Student: The target is methyltransferase type 11 from Gammaproteobacteria.

Target sequence: MMNISFSEPERLKAIFDSENREEWQKTSHIIRSLALKENEIIADIGAGTGYFSEIFSHTIKEGKIYSIDCEPNMVAYMRNRFSSEAFNNIKVILSQPDDPSIPPRVDTVFIANTYRFIQNRDAFLNKMREQTSRKTKFVIVDFRGSNARVSPQLAIDEVQRAGFEVVDFDVAGCPEHYILTFTLN

Starting minibinder: QSSEEVRNRLAGKLFPKLLQQMKDAVDDGKIKNEEDIDKFLENFSFLPKDVLAELKKKVEEYLASQ

Co-folded model of the target and the binder:
């Protein structure tokens, strides 16, 4: 019988490094698909602890990131995380559950791992349409497995019903997620 | 716009992009046979049936050419 020579810490590290590589590849694909400019103004809806917001801050050196979440403990966490001058292009906003609270003049609205958890998605989409313009690009990144709470088909139907026009749909770079891109008509 | 008009416009806009995604999946070894094509096409169930059939046909032609 062949013995495994790895110690438990080294085995765990190898597993974590593999998972981090996969996540990094997915994240890189998502970031490339956004085609962000250095002067972009992006709203990170449901920003949570600020994972994507921090990545955006390094790409968008002359623009602005609005890190928006409806959970007060997430907003408090992000305000502390982004308190240094290195993150002076990030502004953290507390929103309401069914209201994205998008500031004026946003170029891109980014909604990752959030859409499926929104209770009243029709109300959310209506407010998003009212708070933005025909020049705004919208991107949903969410789970597409067979047990998805909101299937890609349902998400597409919902955004179209709310008056948006779908312009791209990408399942190639993320094995468990879709990237849905849409605009106002 | 009627539901059919909306679906047709969406299909026309997305078809080239979706075809390219599937060709890339063939190139990456993620699509190797018809079963893989059918599974991948499940992601595009929002498209009309005739559009799905055309997409499948073009991916099969691409796969055979490899």
């Amino acid at each position: 019988m062949m013995n495994i020579s790895f110690s438990e810490p080294e085995r765990l590290k190898a597993i974590f490094d593999s998972e981090n590589r996969e996540e990094w590849q997915k994240t890189s694909h998502i970031i490339r698909s956004l085609a962000l400019k250095e002067n972009e103004i992006i709203a990170d809806i449901g920003a949570g602890t600020g994972y994507f917001s921090e990545i955006f801050s390094h790409t968008i050196k002359e623009g602005k990131i609005y890190s928006i979440d409806c959970e007060p403990n997430m907003v408090a966490y992000m305000r502390n995380r982004f308190s240094s001058e290195a993150f002076n292009n990030i502004k953290v906003i507390l929103s309401q559950p069914d209201d994205p609270s998008i500031p004026p003049r946003v170029d891109t609205v980014f909604i990752a791992n959030t859409y499926r958890f929104i209770q009243n998605r029709d109300a959310f989409l209506n407010k998003m349409r009212e708070q933005t313009s025909r020049k705004t690009k919208f991107v949903i990144v969410d789970f597409r497995g067979s047990n998805a709470r909101v299937s890609p088909q349902l998400a597409i139907d919902e955004v179209q019903r709310a008056g948006f026009e779908v312009v791209d749909f990408d399942v190639a770079g993320c094995p468990e997620h879709y990237i849905l891109t849409f605009t106002l008509n | 716009q009627s539901s059919e008009e909306v679906r047709n416009r969406l299909a026309g806009k997305l078809f080239p992009k979706l075809l390219q995604q599937m060709k890339d999946a063939v190139d990456d070894g993620k699509i190797k046979n018809e079963e893989d094509i059918d599974k991948f096409l499940e992601n595009f169930s929002f498209l009309p049936k005739d559009v799905l059939a055309e997409l499948k046909k073009k991916v099969e032609e691409y796969l055979a050419s490899q």

Every effect on binding here is a prediction, drawn from structures that are themselves computed.

Will the target be bound less tightly after L10N and F44L?

Tutor: Yes, less tightly, the prediction says. L10, in the binder's first helix, rests against target V166, whereas asparagine hydrogen-bonds to target Q160 instead. F44, in a binder loop, touches target F169 and V171, but leucine reaches only F169. Lost nonpolar contact probably outweighs the new bond, though either substitution could be responsible. The starting design remains the parent.

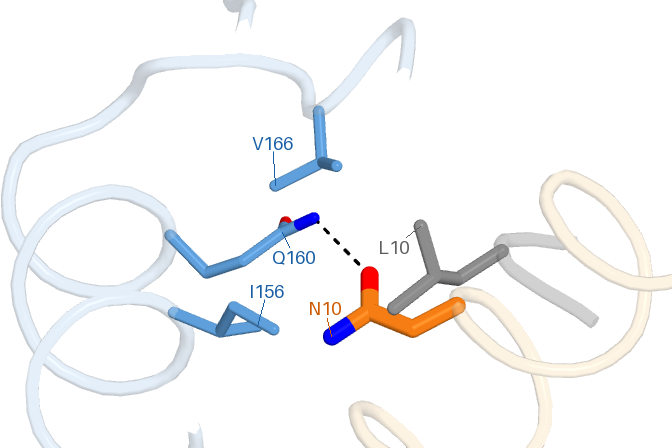
L10N near target I156, Q160 and V166, with the old side chain gray, the new one orange and target residues blue. Throughout, dashed lines are the polar contacts of just the one model drawn; the text follows the consensus of the predictions, so the two can differ.

Student: After K30Q and F44A, does the binder bind more or less avidly?

Tutor: Less avidly, the modeling suggests. Binder loop residue K30 only grazes target A172, and glutamine finds no lasting partner. Alanine at 44 gives up target F169 and V171, and the binder's S45 loses its hydrogen bond to target Q153. Removing the ring seems the likelier cause, but it isn't isolated.

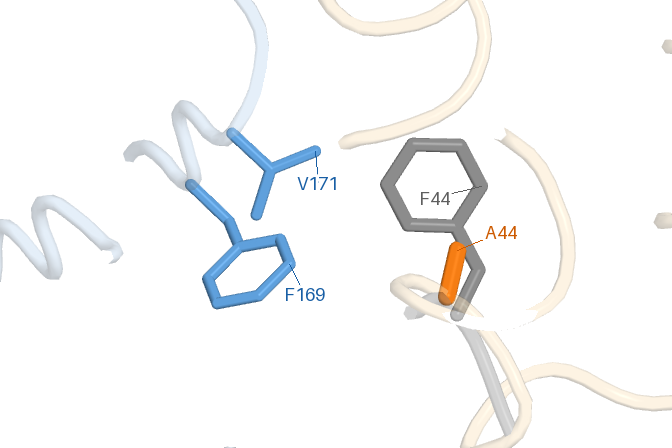
F44A beside target F169 and V171.

Student: Is it true that F46A would leave binding unaffected?

Tutor: No, predicted binding drops sharply. F46 extends from the same binder loop as F44 and lies against Q153 and I156 on a target helix and F169 on a target strand. With alanine, the binder has no reliable placement. A methyl group presumably cannot fill that largely nonpolar space.

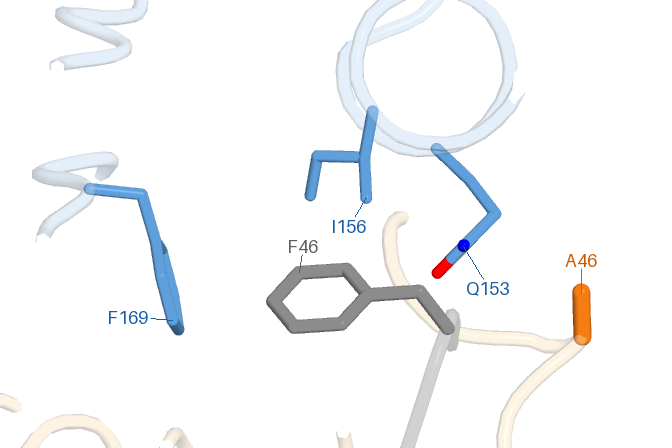
F46A with target Q153, I156 and F169.

Student: How does the variant with L14I and K17M compare with the parent?

Tutor: It is predicted to bind far more weakly, and its position on the target becomes uncertain. Both residues sit in the binder's first helix, against target D168. Methionine removes a positive charge beside that acid, while isoleucine branches close to the backbone and suits a helix less well than leucine. Either could hurt.

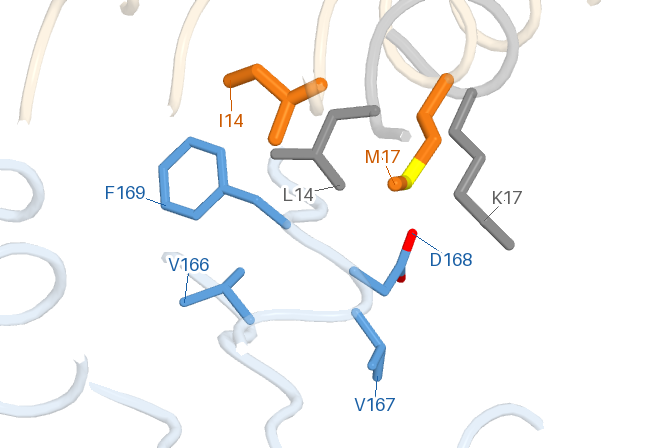
L14I and K17M along target V166, V167, D168 and F169.

Student: Is binding worse or better with F46W?

Tutor: Much worse in the prediction, with no convincing docked arrangement. Tryptophan keeps an aromatic surface, but its double ring may be too large for the space among target Q153, I156 and F169. Since alanine also fares badly, I infer that this spot needs a close fit.

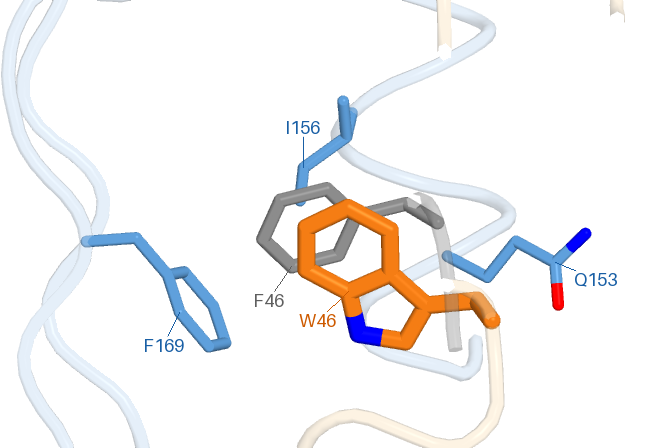
F46W among target Q153, I156 and F169.

Student: Will the target be bound less tightly after Q21M?

Tutor: Yes, far less tightly, as computed. Q21, in the binder's first helix, hydrogen-bonds to the backbone of target F169 and V171 and touches D170 and A172. Methionine is similar in size but has no amide to pair with that backbone, which may be why the variant cannot be placed with confidence.

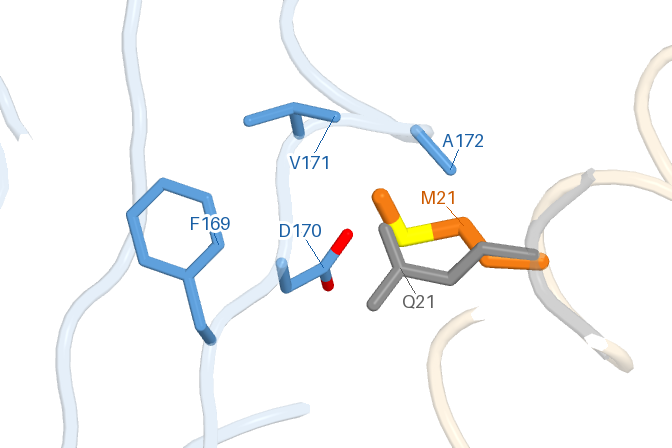
Q21M laid onto the parent's pose, near target F169, D170, V171 and A172.

Student: After L10I and F46I, does the binder bind more or less avidly?

Tutor: Much less avidly, by prediction, and no clear binding mode emerges. In the parent, L10 meets target V166, and F46 meets target Q153, I156 and F169. Both replacements stay hydrophobic, so shape is the likely problem. The other variants at 46 make the missing flat ring a suspect, though L10I may contribute.

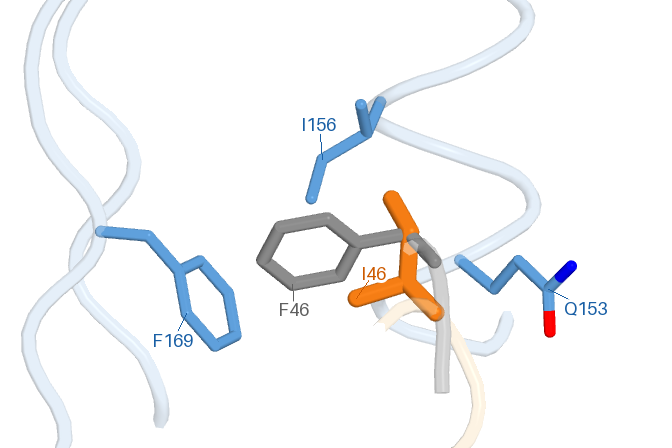
F46I next to target Q153, I156 and F169.

Student: Would L18F with Q21P leave binding unaffected?

Tutor: No, binding is expected to fall steeply, and the docking becomes doubtful. L18, in the binder's first helix, touches target F169, where a bulkier ring might crowd it. Proline cannot make Q21's hydrogen bonds to the target backbone, and it tends to break helices. Their separate effects are unknown.

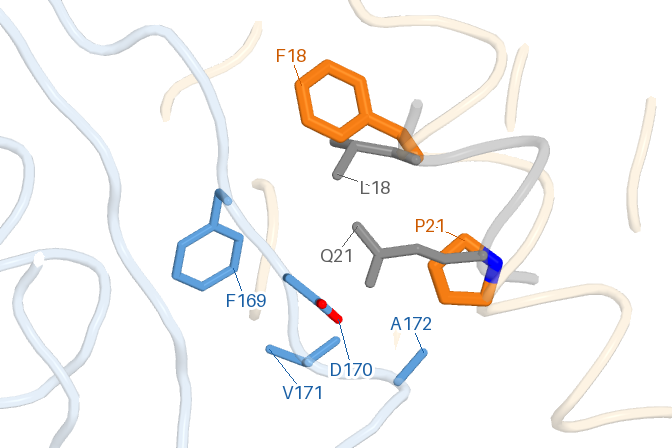
L18F and Q21P facing target F169, D170, V171 and A172.

Student: Describe how the K17F variant binds compared with the parent.

Tutor: Far more weakly, according to the model, which cannot settle where it sits. The binder's K17 lies against target D168, with D170 nearby. Phenylalanine puts an uncharged, greasy ring beside those carboxylates, probably shielding them from water while offering no partner in return.

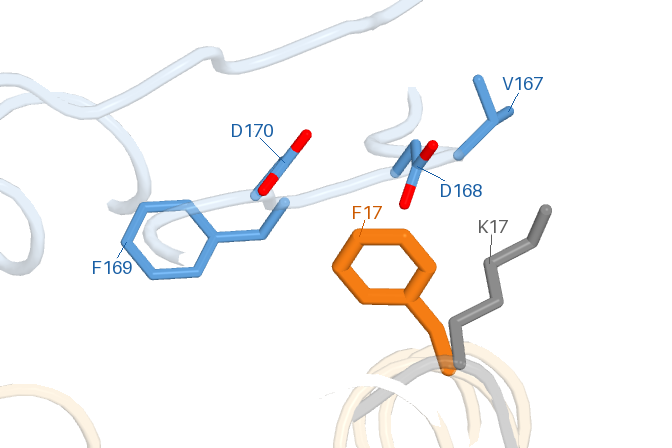
K17F overlaid on the parent's pose, by target V167, D168, F169 and D170.

Student: Is binding worse or better with K17R?

Tutor: Better, as predicted from the structure. Lysine simply lies against target D168, while arginine keeps that contact and forms salt bridges to D168 and D170. Its longer reach and broad, charged tip seem well matched to this acidic stretch of strand. This variant becomes the parent.

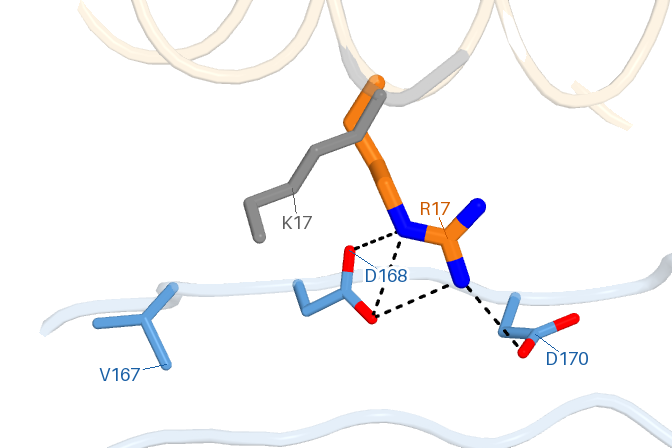
K17R with target V167, D168 and D170.

Student: Will the target be bound less tightly after V6L and L14E?

Tutor: Yes, the prediction is much weaker binding, with no dependable pose. V6, early in the binder's first helix, only brushes target Q160, while L14 rests on target D168. Glutamate there would bring like charges together, a plausible cause, although V6L cannot be cleared.

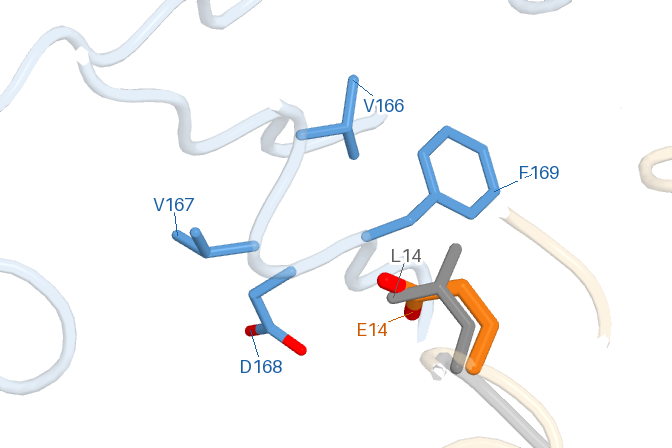
L14E placed on the parent's pose, alongside target V166, V167, D168 and F169.

Student: After F44W, does the binder bind more or less avidly?

Tutor: Far less avidly, the calculation indicates. The binder's F44 fits against target F169 and V171, but with tryptophan the whole placement is in doubt. The larger ring may not fit there, and could disturb the loop that also carries F46.

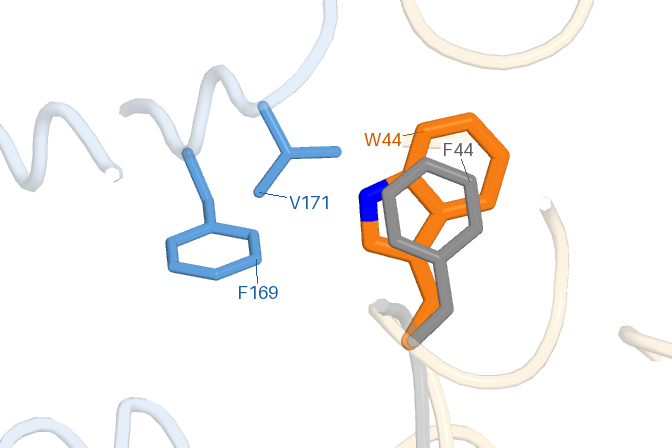
F44W against target F169 and V171.

Student: Is it true that L18R and F46Y would leave binding unaffected?

Tutor: No, modeled binding drops greatly, and no trustworthy complex forms. L18 makes only light contact with target F169 in this parent, and arginine would bring a charge near that ring. Tyrosine adds a hydroxyl where F46 meets target Q153, I156 and F169. That fits the idea of a snug site, but the blame can't be divided.

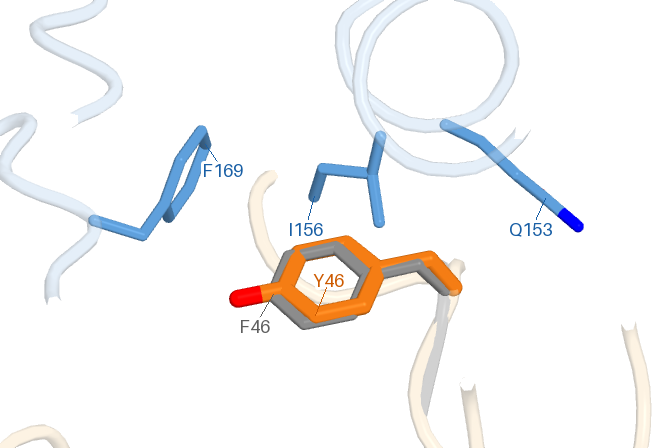
F46Y superimposed on the parent's pose, with target Q153, I156 and F169.

Student: How does the variant with K13R and V51A compare with the parent?

Tutor: It is predicted to bind more tightly. K13, in the binder's first helix, has a salt bridge to target E165 and a hydrogen bond to the backbone of V166; arginine keeps only the hydrogen bond here. Position 51, in the binder's third helix, has no lasting target contact with either side chain. The contacts don't explain the gain, and both substitutions pass into the new parent.

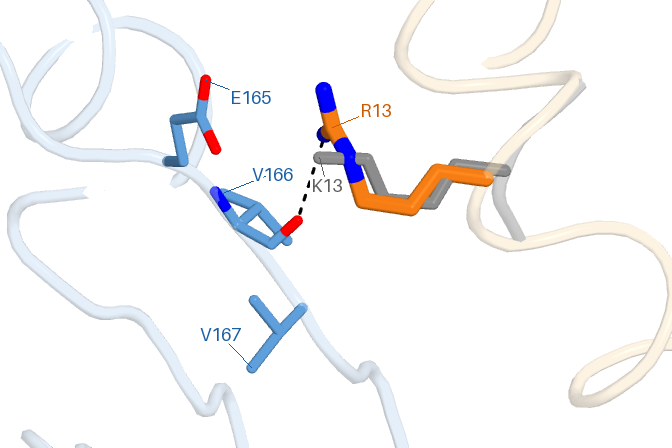
K13R near target E165, V166 and V167.

Student: Is binding worse or better with L10M and R17F?

Tutor: Far worse, computationally, with the binder's location left unresolved. Methionine replaces the leucine against target V166 with a more flexible chain, and phenylalanine cannot keep R17's salt bridge to target D168. Phenylalanine at 17 was already damaging alone, so this says little about L10M.

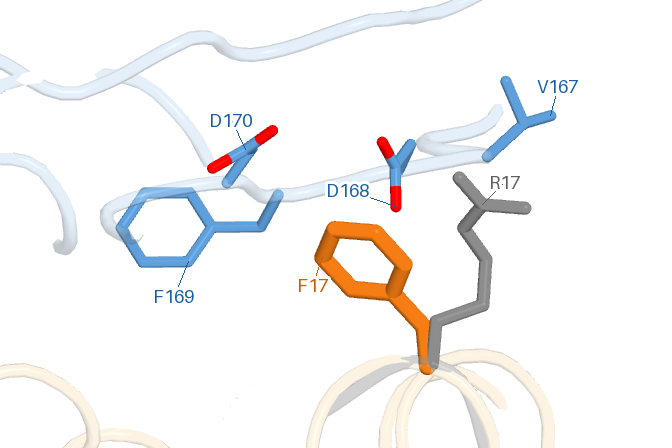
R17F set onto the parent's pose, beside target V167, D168, F169 and D170.

Student: Will the target be bound less tightly after L14K?

Tutor: Yes, much less tightly in the model, which yields no credible pose. The binder's L14 lies across target V167 and D168. A positive charge might look attractive near that acid, yet lysine fares badly, as did the variant containing glutamate. The position probably needs leucine's nonpolar bulk against the strand.

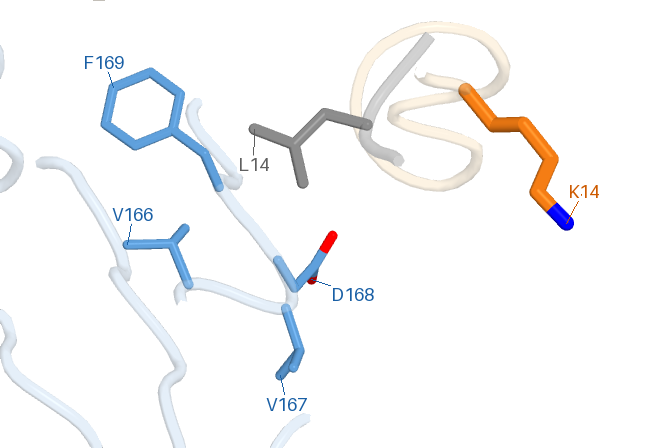
L14K mapped onto the parent's pose, along target V166, V167, D168 and F169.

Student: After V6Y and F44D, does the binder bind more or less avidly?

Tutor: More avidly, the prediction suggests, and it shifts on the target. Where valine hardly reached target Q160, tyrosine lies against I156, Q160 and E165 and hydrogen-bonds to E165 and the V166 backbone. Position 44 leaves target F169 and V171, its aspartate touching P152 instead. The binder's S3 now meets target D157, and its R7 touches Q153 and forms a salt bridge with D157.

In exchange, binder Q21 and F40 lose their contacts with target V171, and binder N43 loses a hydrogen bond to target R144. Tyrosine's new contacts could explain the gain, but neither substitution is tested alone. Both enter the parent.

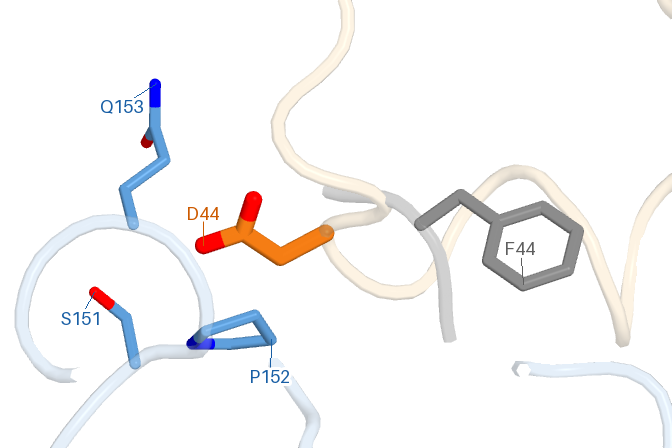
F44D near target S151, P152 and Q153, with the old binder laid onto the new pose.

Student: Would L14N with D44F leave binding unaffected?

Tutor: No, predicted binding falls a long way, and the fit to the target becomes unreliable. Asparagine puts a short polar group where L14 rests on target D168, while restoring phenylalanine removes the aspartate touching target P152. The other variants at 14 cast suspicion on L14N, though the ring may also suit the shifted pose poorly. The parent stands.

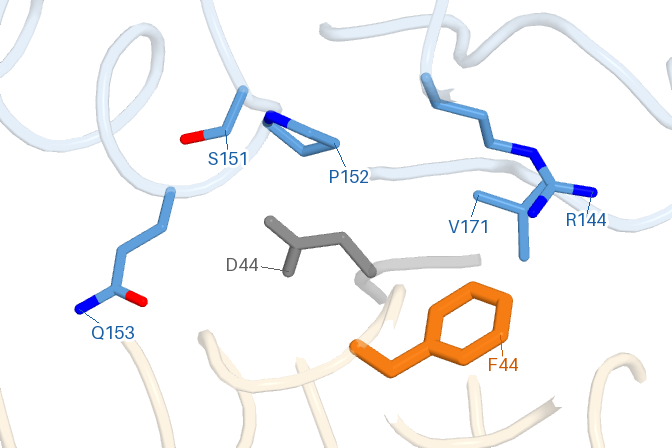
D44F with target R144, S151, P152, Q153 and V171.

Student: Which design is best overall?

Tutor: The one carrying V6Y, K13R, K17R, F44D and V51A. It is predicted to bind far better than the starting design, with a confidently modeled interface.

Final sequence: QSSEEYRNRLAGRLFPRLLQQMKDAVDDGKIKNEEDIDKFLENDSFLPKDALAELKKKVEEYLASQ

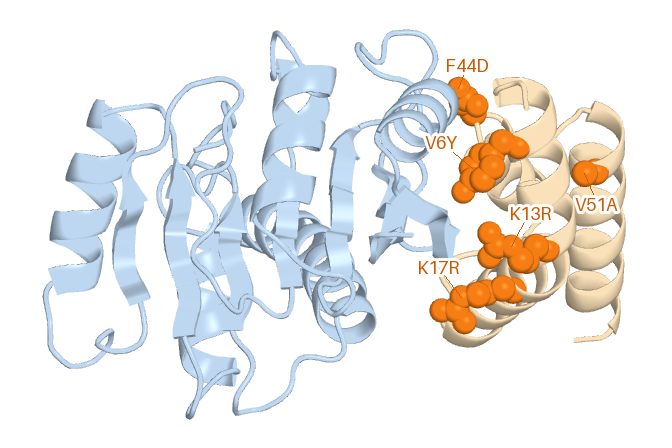
The final complex, with the target pale blue, the binder pale orange and side chains that differ from the start as orange spheres.

Student: What does this target want from a binder?

Tutor: The predictions favor a helix laid along the target strand from E165 to D170, with positive charges facing its acids. In the final design, binder R13 pairs with E165 and R17 with D168, while R7 pairs with D157 on the neighboring target helix. Leucines at binder positions 10, 14 and 18 supply nonpolar contact, against target I156 and V166, D168, and F169 respectively, though only L14 is tested alone. Glutamine is favored at 21, where it now hydrogen-bonds to target D168.

The binder's loop needs phenylalanine at 46, against target Q153, I156 and F169; every replacement tried there belongs to a far weaker prediction. Tyrosine at 6, reaching target E165 and V166, is favored together with aspartate at 44, beside target P152. Binder F40 and N43 extend the interface toward target R144 and P175, but are untested.

The predictions argue against resizing F46, putting tryptophan at 44, placing a charged or polar residue at 14, and replacing the charge at 17 or the amide at 21 with a nonpolar side chain.